# Side-chain replacements in a nanobody against RKP

The target is the E3 ubiquitin-protein ligase RKP of *Arabidopsis thaliana*.

Target sequence: KLHGDLDVSVSQREGISVVHHGVGPPIVGLEEFSICGDIRIVKPPLVLESLALFSSARANACIWKGKWMYEVALETSGIQQLGWATLACPFTDQKGVGDADDSYAFDGRRVSKWNKEAEPYGQSWVAGDVIGCCIDLNCDEIYFYRNGVSLGAAFTGIRKLGPGFGYYPAISLSQGERCELNFGAYPF

Starting nanobody: QVQLQESGGGLVQAGGSLRLSCTTSGFNFQHWAFSWFRQAPGEEREFVGAISFSGGETDYADSVKGRFTISRDNAKNTFYLQMNSLKTEDTAVYYCAADRGLEYTSPSEYDYWGQGTQVTVSS

Computed backbone of the complex, before any changes:
Amino acid sequence: KLHGDLDVSVSQREGISVVHHGVGPPIVGLEEFSICGDIRIVKPPLVLESLALFSSARANACIWKGKWMYEVALETSGIQQLGWATLACPFTDQKGVGDADDSYAFDGRRVSKWNKEAEPYGQSWVAGDVIGCCIDLNCDEIYFYRNGVSLGAAFTGIRKLGPGFGYYPAISLSQGERCELNFGAYPF
Amino acid sequence: QVQLQESGGGLVQAGGSLRLSCTTSGFNFQHWAFSWFRQAPGEEREFVGAISFSGGETDYADSVKGRFTISRDNAKNTFYLQMNSLKTEDTAVYYCAADRGLEYTSPSEYDYWGQGTQVTVSS
């Protein structure tokens, strides 16, 4: 089961918003003031649709230690770049999650992982799939699941940018792509 | 600010060769897939061929398979159409088109186009 593999998501489901490994509100959502592009947001549940050719957003919570997972339920099956980014990672109309060295993404339409450059990784996705996006800052790894099945470690030796920097859930969407974000219960 | 510009068109004898270039600017080139289309007078634009964002996949219309080759050069932000064994039926205006991430065979899927370059194949 997805949550059985990740102690951060399980241990942090109890409504404790910040413990000792991250910062954020008790109920994690999007940081709407930092959205690049044009995203239509529906709540509840948290559903995003990109109205621009390319849009990017971060959650309003991050971690710098421990493990964390969130889930993305795909409503469309085109190009999305799902993963993790620092606060400083630049998002532009041409660059999103995985395009700078301090961000990391999985893209199941192109079956690739992105950290500055693309490499083959994972499996193709279809609408209805649930993608688990996992970061382990104890082991410095990022990995993904598709419908509860591990796709293996995507990135090892992930970049640590010094004290106080954290990694945020972050996604980029091509035009018309829709997904539902599930930050889970965040027992912190 | 995103631009595509074709070059390399001209007049050529049947059986000859031409190489078209599509130079791009304003793109994060490695994410983009590219296609060539052509349009003869009075006809709709027709798919010629496409190349994936990675360059590892290409696709061609049946009418040009084995004669035309698409390639890309990320260092120059340019992609190419090598046309060999040209036939009079290849006479058309050739257009390059780009999509962020995916290649398509339908012109309606593309938002970014060059202005076109004329290729004329004489018998």

All structures and binding changes here come from a computational model that evaluates predicted interfaces; none is measured.

## CDR2 and CDR3 around target R110

Trial 1 makes the replacement F53->R in the binder's CDR2 (numbering is sequential along each chain). F53 rests against target R110 and W114. The binder is predicted to end up binding far worse than the starting design, which remains the reference, the best design so far. The model cannot place the variant reliably; a positive charge beside target R110 is probably repelled.

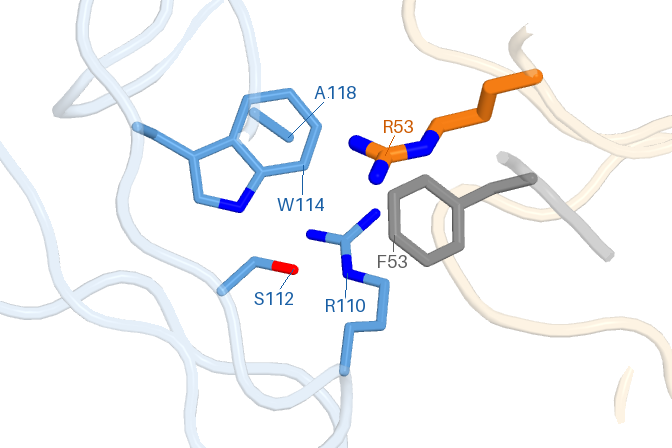
F53->R near target R110 and W114, with the old side chain gray, the new one orange and target residues blue. These views use one predicted model apiece and draw its polar contacts as dashes; the discussion ignores those that don't recur across predictions.

Trial 2 tests G101->M in CDR3, where the glycine only grazes target I79 and R110. According to the structural model, this greatly decreases binding, and G101 stays. No dependable complex emerges. There may be no room for a side chain, or the loop may need glycine's backbone freedom.

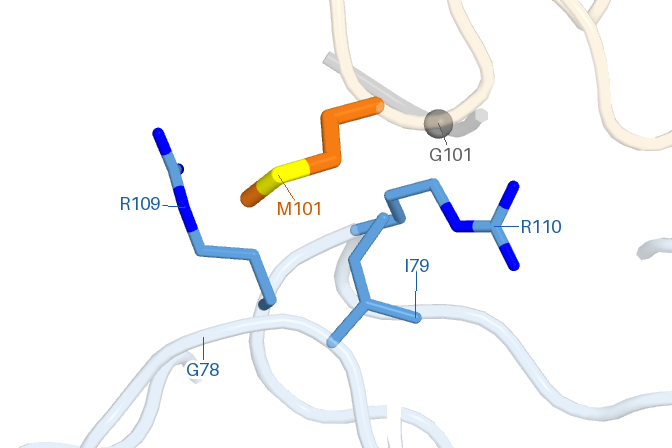
G101->M beside target I79, R109 and R110.

Trial 3, F53->Y, adds a hydroxyl to the ring that lies against target R110 and W114. Predicted affinity falls sharply relative to the reference, so the replacement is dropped. The binding arrangement becomes uncertain, perhaps because the hydroxyl is crowded or buried without a partner.

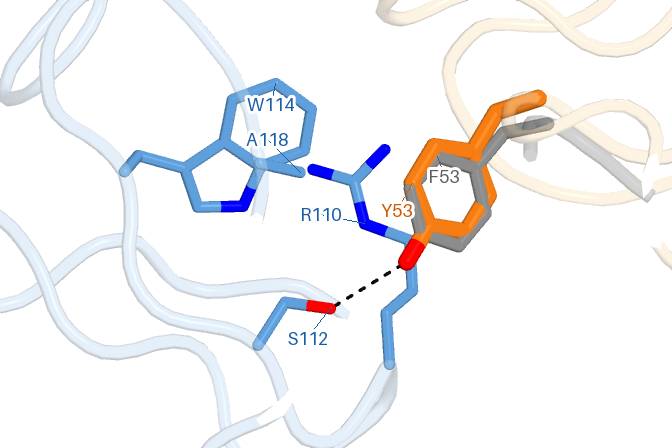
F53->Y among target R110, S112, W114 and A118.

Trial 4, F53->W, offers the same target pair, R110 and W114, a larger ring system. When it is introduced, the modelled complex is tighter, and this variant becomes the reference. W53 keeps both contacts and also reaches target A118. The site appears to reward a broad aromatic surface without a charged or polar tip.

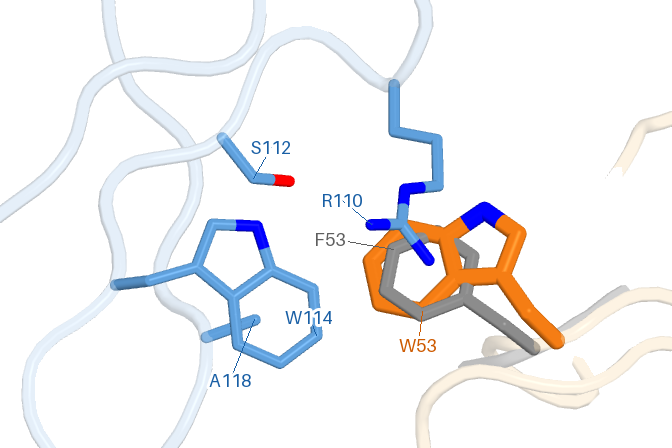
F53->W among target R110, S112, W114 and A118.

## CDR1 and CDR3 between target Q81 and K116

Trial 5 combines Q30->M and R100->I. Binder Q30 touches target W114 and hydrogen-bonds to the K116 backbone. Binder R100 lies against target F54 and hydrogen-bonds to Q81, close to the like-charged R110. One would expect this variant to bind far more weakly than the reference, and neither replacement is kept. The model settles on no convincing placement. Losing both polar side chains plausibly matters, but their effects cannot be separated.

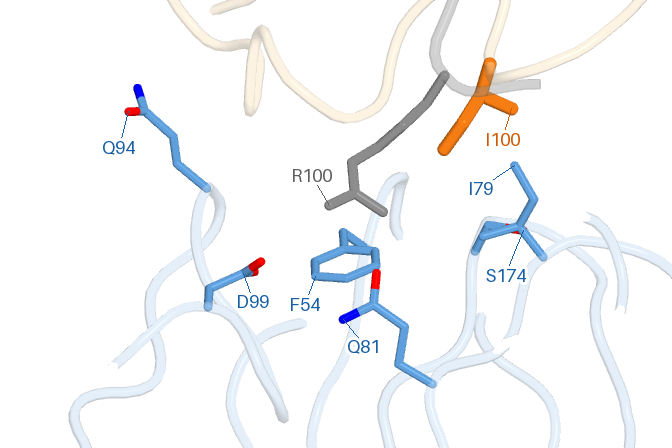
R100->I with target F54, Q81, Q94 and D99.

Trial 6 pairs N28->D with Q30->K. Binder N28 touches target Q94 and shares backbone-mediated hydrogen bonds with it, while binder Q30 meets target W114 and the K116 backbone. With this pair, the binder ends up with better predicted binding, and both replacements join W53 in the reference.

D28 keeps its backbone bond to target Q94 and forms a salt bridge with K95. Binder K30 lies against target W114 and E117, and binder R100 gains a hydrogen bond to the target's Q94 backbone and a salt bridge with D99. These gains seem to outweigh having D28 near target D99 and K30 near target K95, both like-charge pairings. Neither replacement can be credited alone.

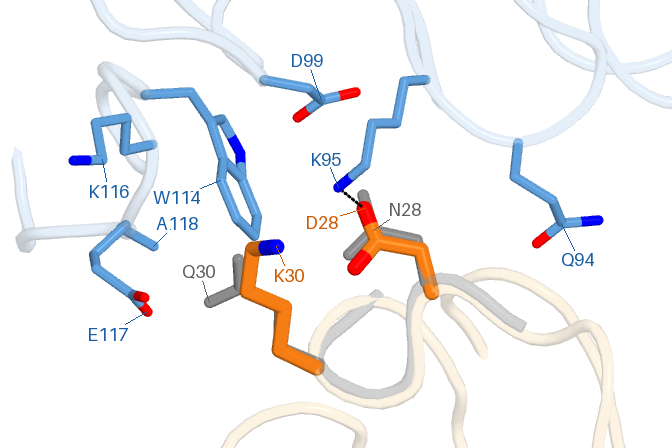
N28->D and Q30->K with target Q94, K95, D99, W114 and E117.

## CDR1 around target Q94

Trial 7 makes F27->L at a binder position that only brushes target Q94. The structural model indicates decreased binding, so F27 stays. L27 is just as peripheral. Binder E103 gains a salt bridge with target R109, but binder W32 and R100 lose their hydrogen bonds to target Q94, and R100 its bridge to target D99. The phenyl ring may therefore help position the loops.

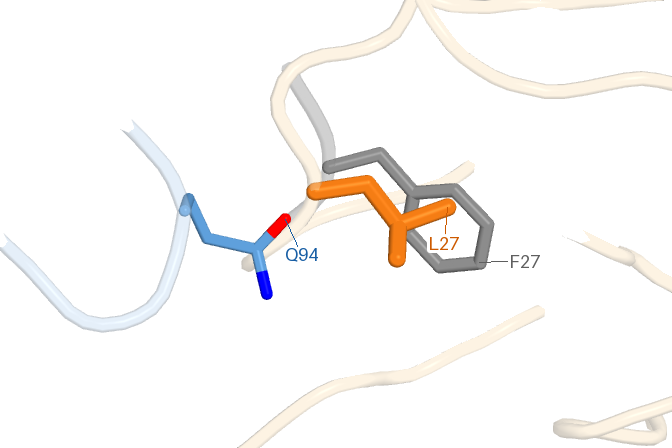
F27->L beside target Q94.

Trial 8 tests W32->H. The tryptophan touches target L53 and hydrogen-bonds to Q94. Computed affinity decreases against the reference, which is retained. H32 scarcely reaches target Q94, binder D28 loses its backbone bond to that residue, and binder L102 leaves target I79. Histidine is probably too short to fill this site.

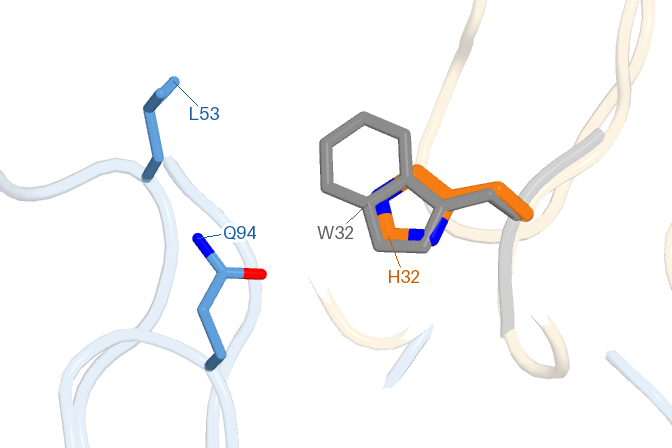
W32->H with target L53 and Q94.

Trial 9, W32->Y, replaces the same partner of target L53 and Q94. With tyrosine introduced, the predicted complex is tighter, and Y32 enters the reference. It gives up target L53 but both hydrogen-bonds to Q94 and presses against it; binder D28 also settles against Q94. A long aromatic side chain with a hydrogen-bonding group seems to suit this glutamine, with tyrosine fitting more closely.

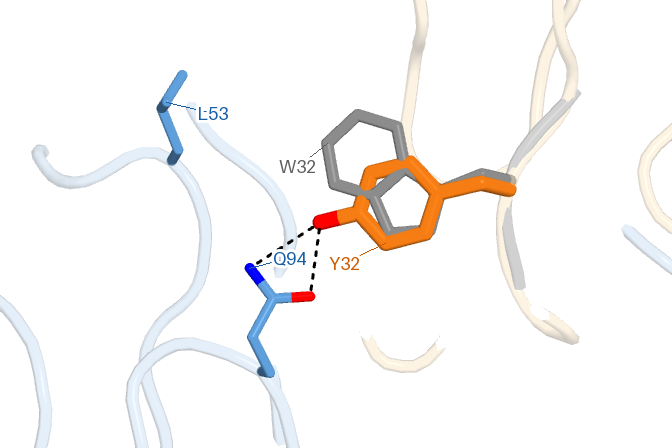
W32->Y with target L53 and Q94.

Trial 10, F27->H, changes the ring at the fringe of target Q94. One would expect the variant to bind more weakly than the reference, and it is set aside. H27 makes fuller contact with Q94, but binder D28 loses its backbone bond to Q94 and its packing against target Q94 and K95. The new contact apparently comes at its neighbour's expense.

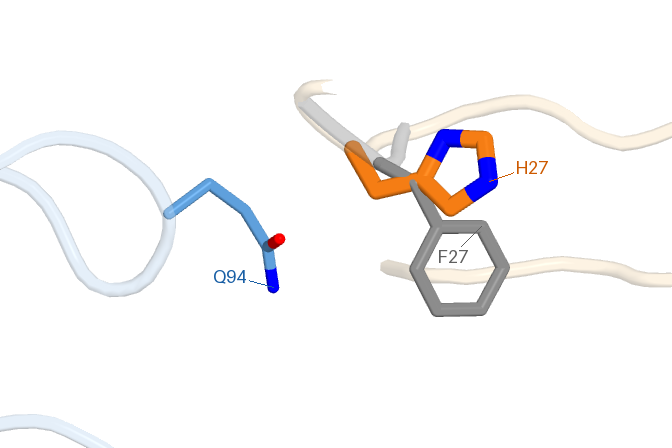
F27->H beside target Q94.

Trial 11 makes D28->Q. The aspartate touches target Q94 and K95, bonding to the first through its backbone and to the second through its charge. In the prediction, the binder ends up binding far worse, so D28 is retained. Q28 touches target K95 and D99 but makes neither bond, and a new salt bridge from binder K30 to target E117 does not compensate. The longer, neutral side chain probably disturbs both geometry and charge pairing.

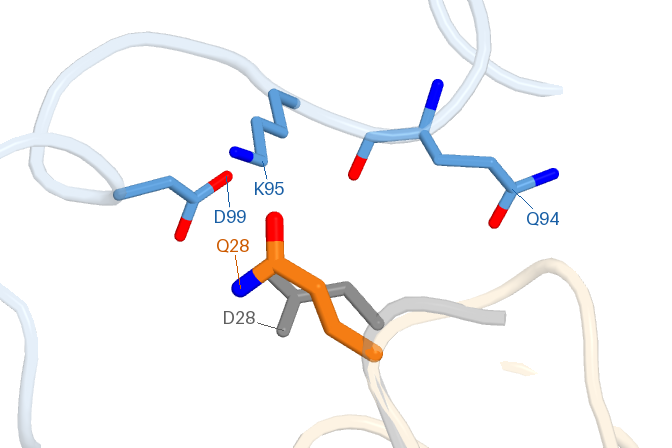
D28->Q with target Q94, K95 and D99.

Trial 12, Y32->Q, replaces the tyrosine that lies against target Q94 and hydrogen-bonds to it. According to the model, binding decreases greatly, and the reference stands. The variant has no trustworthy docking position, which suggests that hydrogen-bonding ability without a ring is insufficient here.

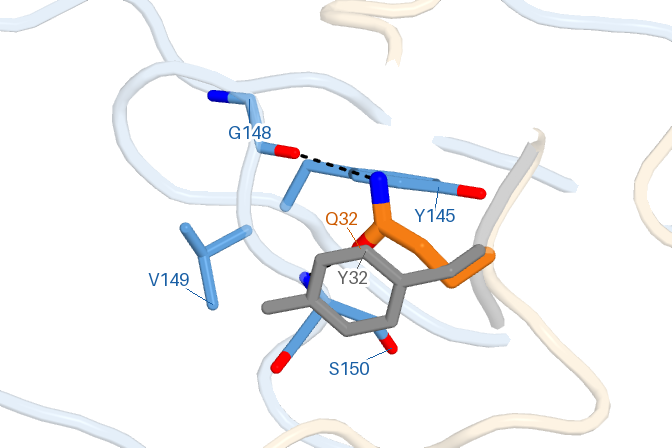
Y32->Q, with the old binder superimposed on the new pose, near target Y145, V149 and S150.

Trial 13, F27->Y, adds a hydroxyl to the ring that skims target Q94. Predicted affinity decreases relative to the reference, and F27 is kept. Y27 remains marginal to the interface, while binder V2 gains contact with Q94. These contacts do not explain the loss.

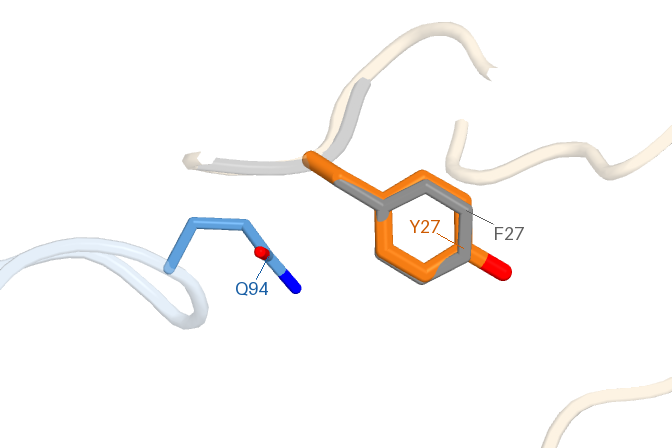
F27->Y beside target Q94.

Trial 14, Y32->K, puts a flexible, charged chain in place of the tyrosine bonded to target Q94. When it is introduced, the computed complex is far weaker, and Y32 stays. No reliable arrangement is found; as with glutamine, loss of the aromatic ring is a likely cause.

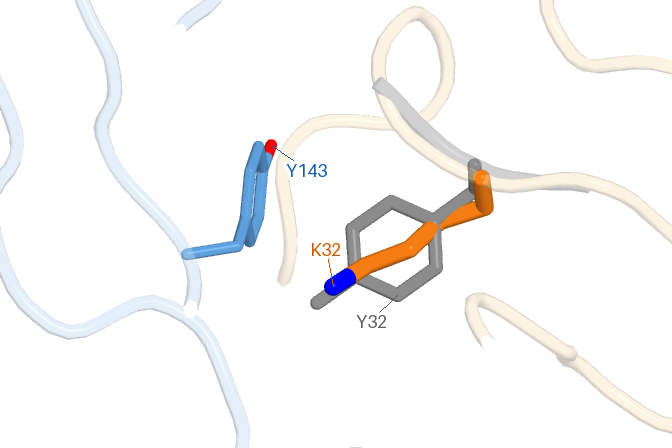
Y32->K, with the old binder superimposed on the new pose, near target Y143.

## The interface as a whole

The best design carries N28->D, Q30->K, W32->Y and F53->W. Its interface is modelled with confidence, and it is predicted to bind far better than the start.

Final sequence: QVQLQESGGGLVQAGGSLRLSCTTSGFDFKHYAFSWFRQAPGEEREFVGAISWSGGETDYADSVKGRFTISRDNAKNTFYLQMNSLKTEDTAVYYCAADRGLEYTSPSEYDYWGQGTQVTVSS

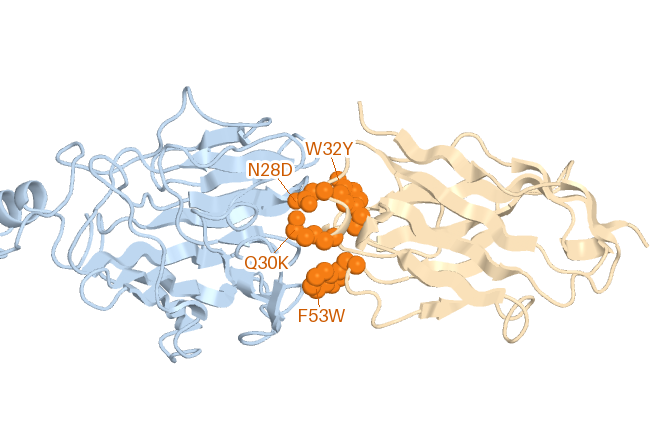
The final complex, with the target pale blue, the binder pale orange and side chains that differ from the start as orange spheres.

The predictions favor tryptophan at binder position 53, covering target R110, W114 and A118. In CDR1 they favor Y32 against target Q94, and a short, acidic D28 beside target K95, together with K30 against target W114. Binder H31, never varied, hydrogen-bonds to target D99 and R110. In CDR3, R100 links target Q81, Q94 and D99. Binder L102 meets target I79 and R109, and binder D111 and Y112 cover target L53, though these three positions are untested.

The predictions also favor keeping binder F27 and G101, although both hardly touch the target. They argue against a charged or hydroxyl tip at binder position 53, a small ring or nonaromatic chain at 32, glutamine at 28, and making 30 and 100 hydrophobic together.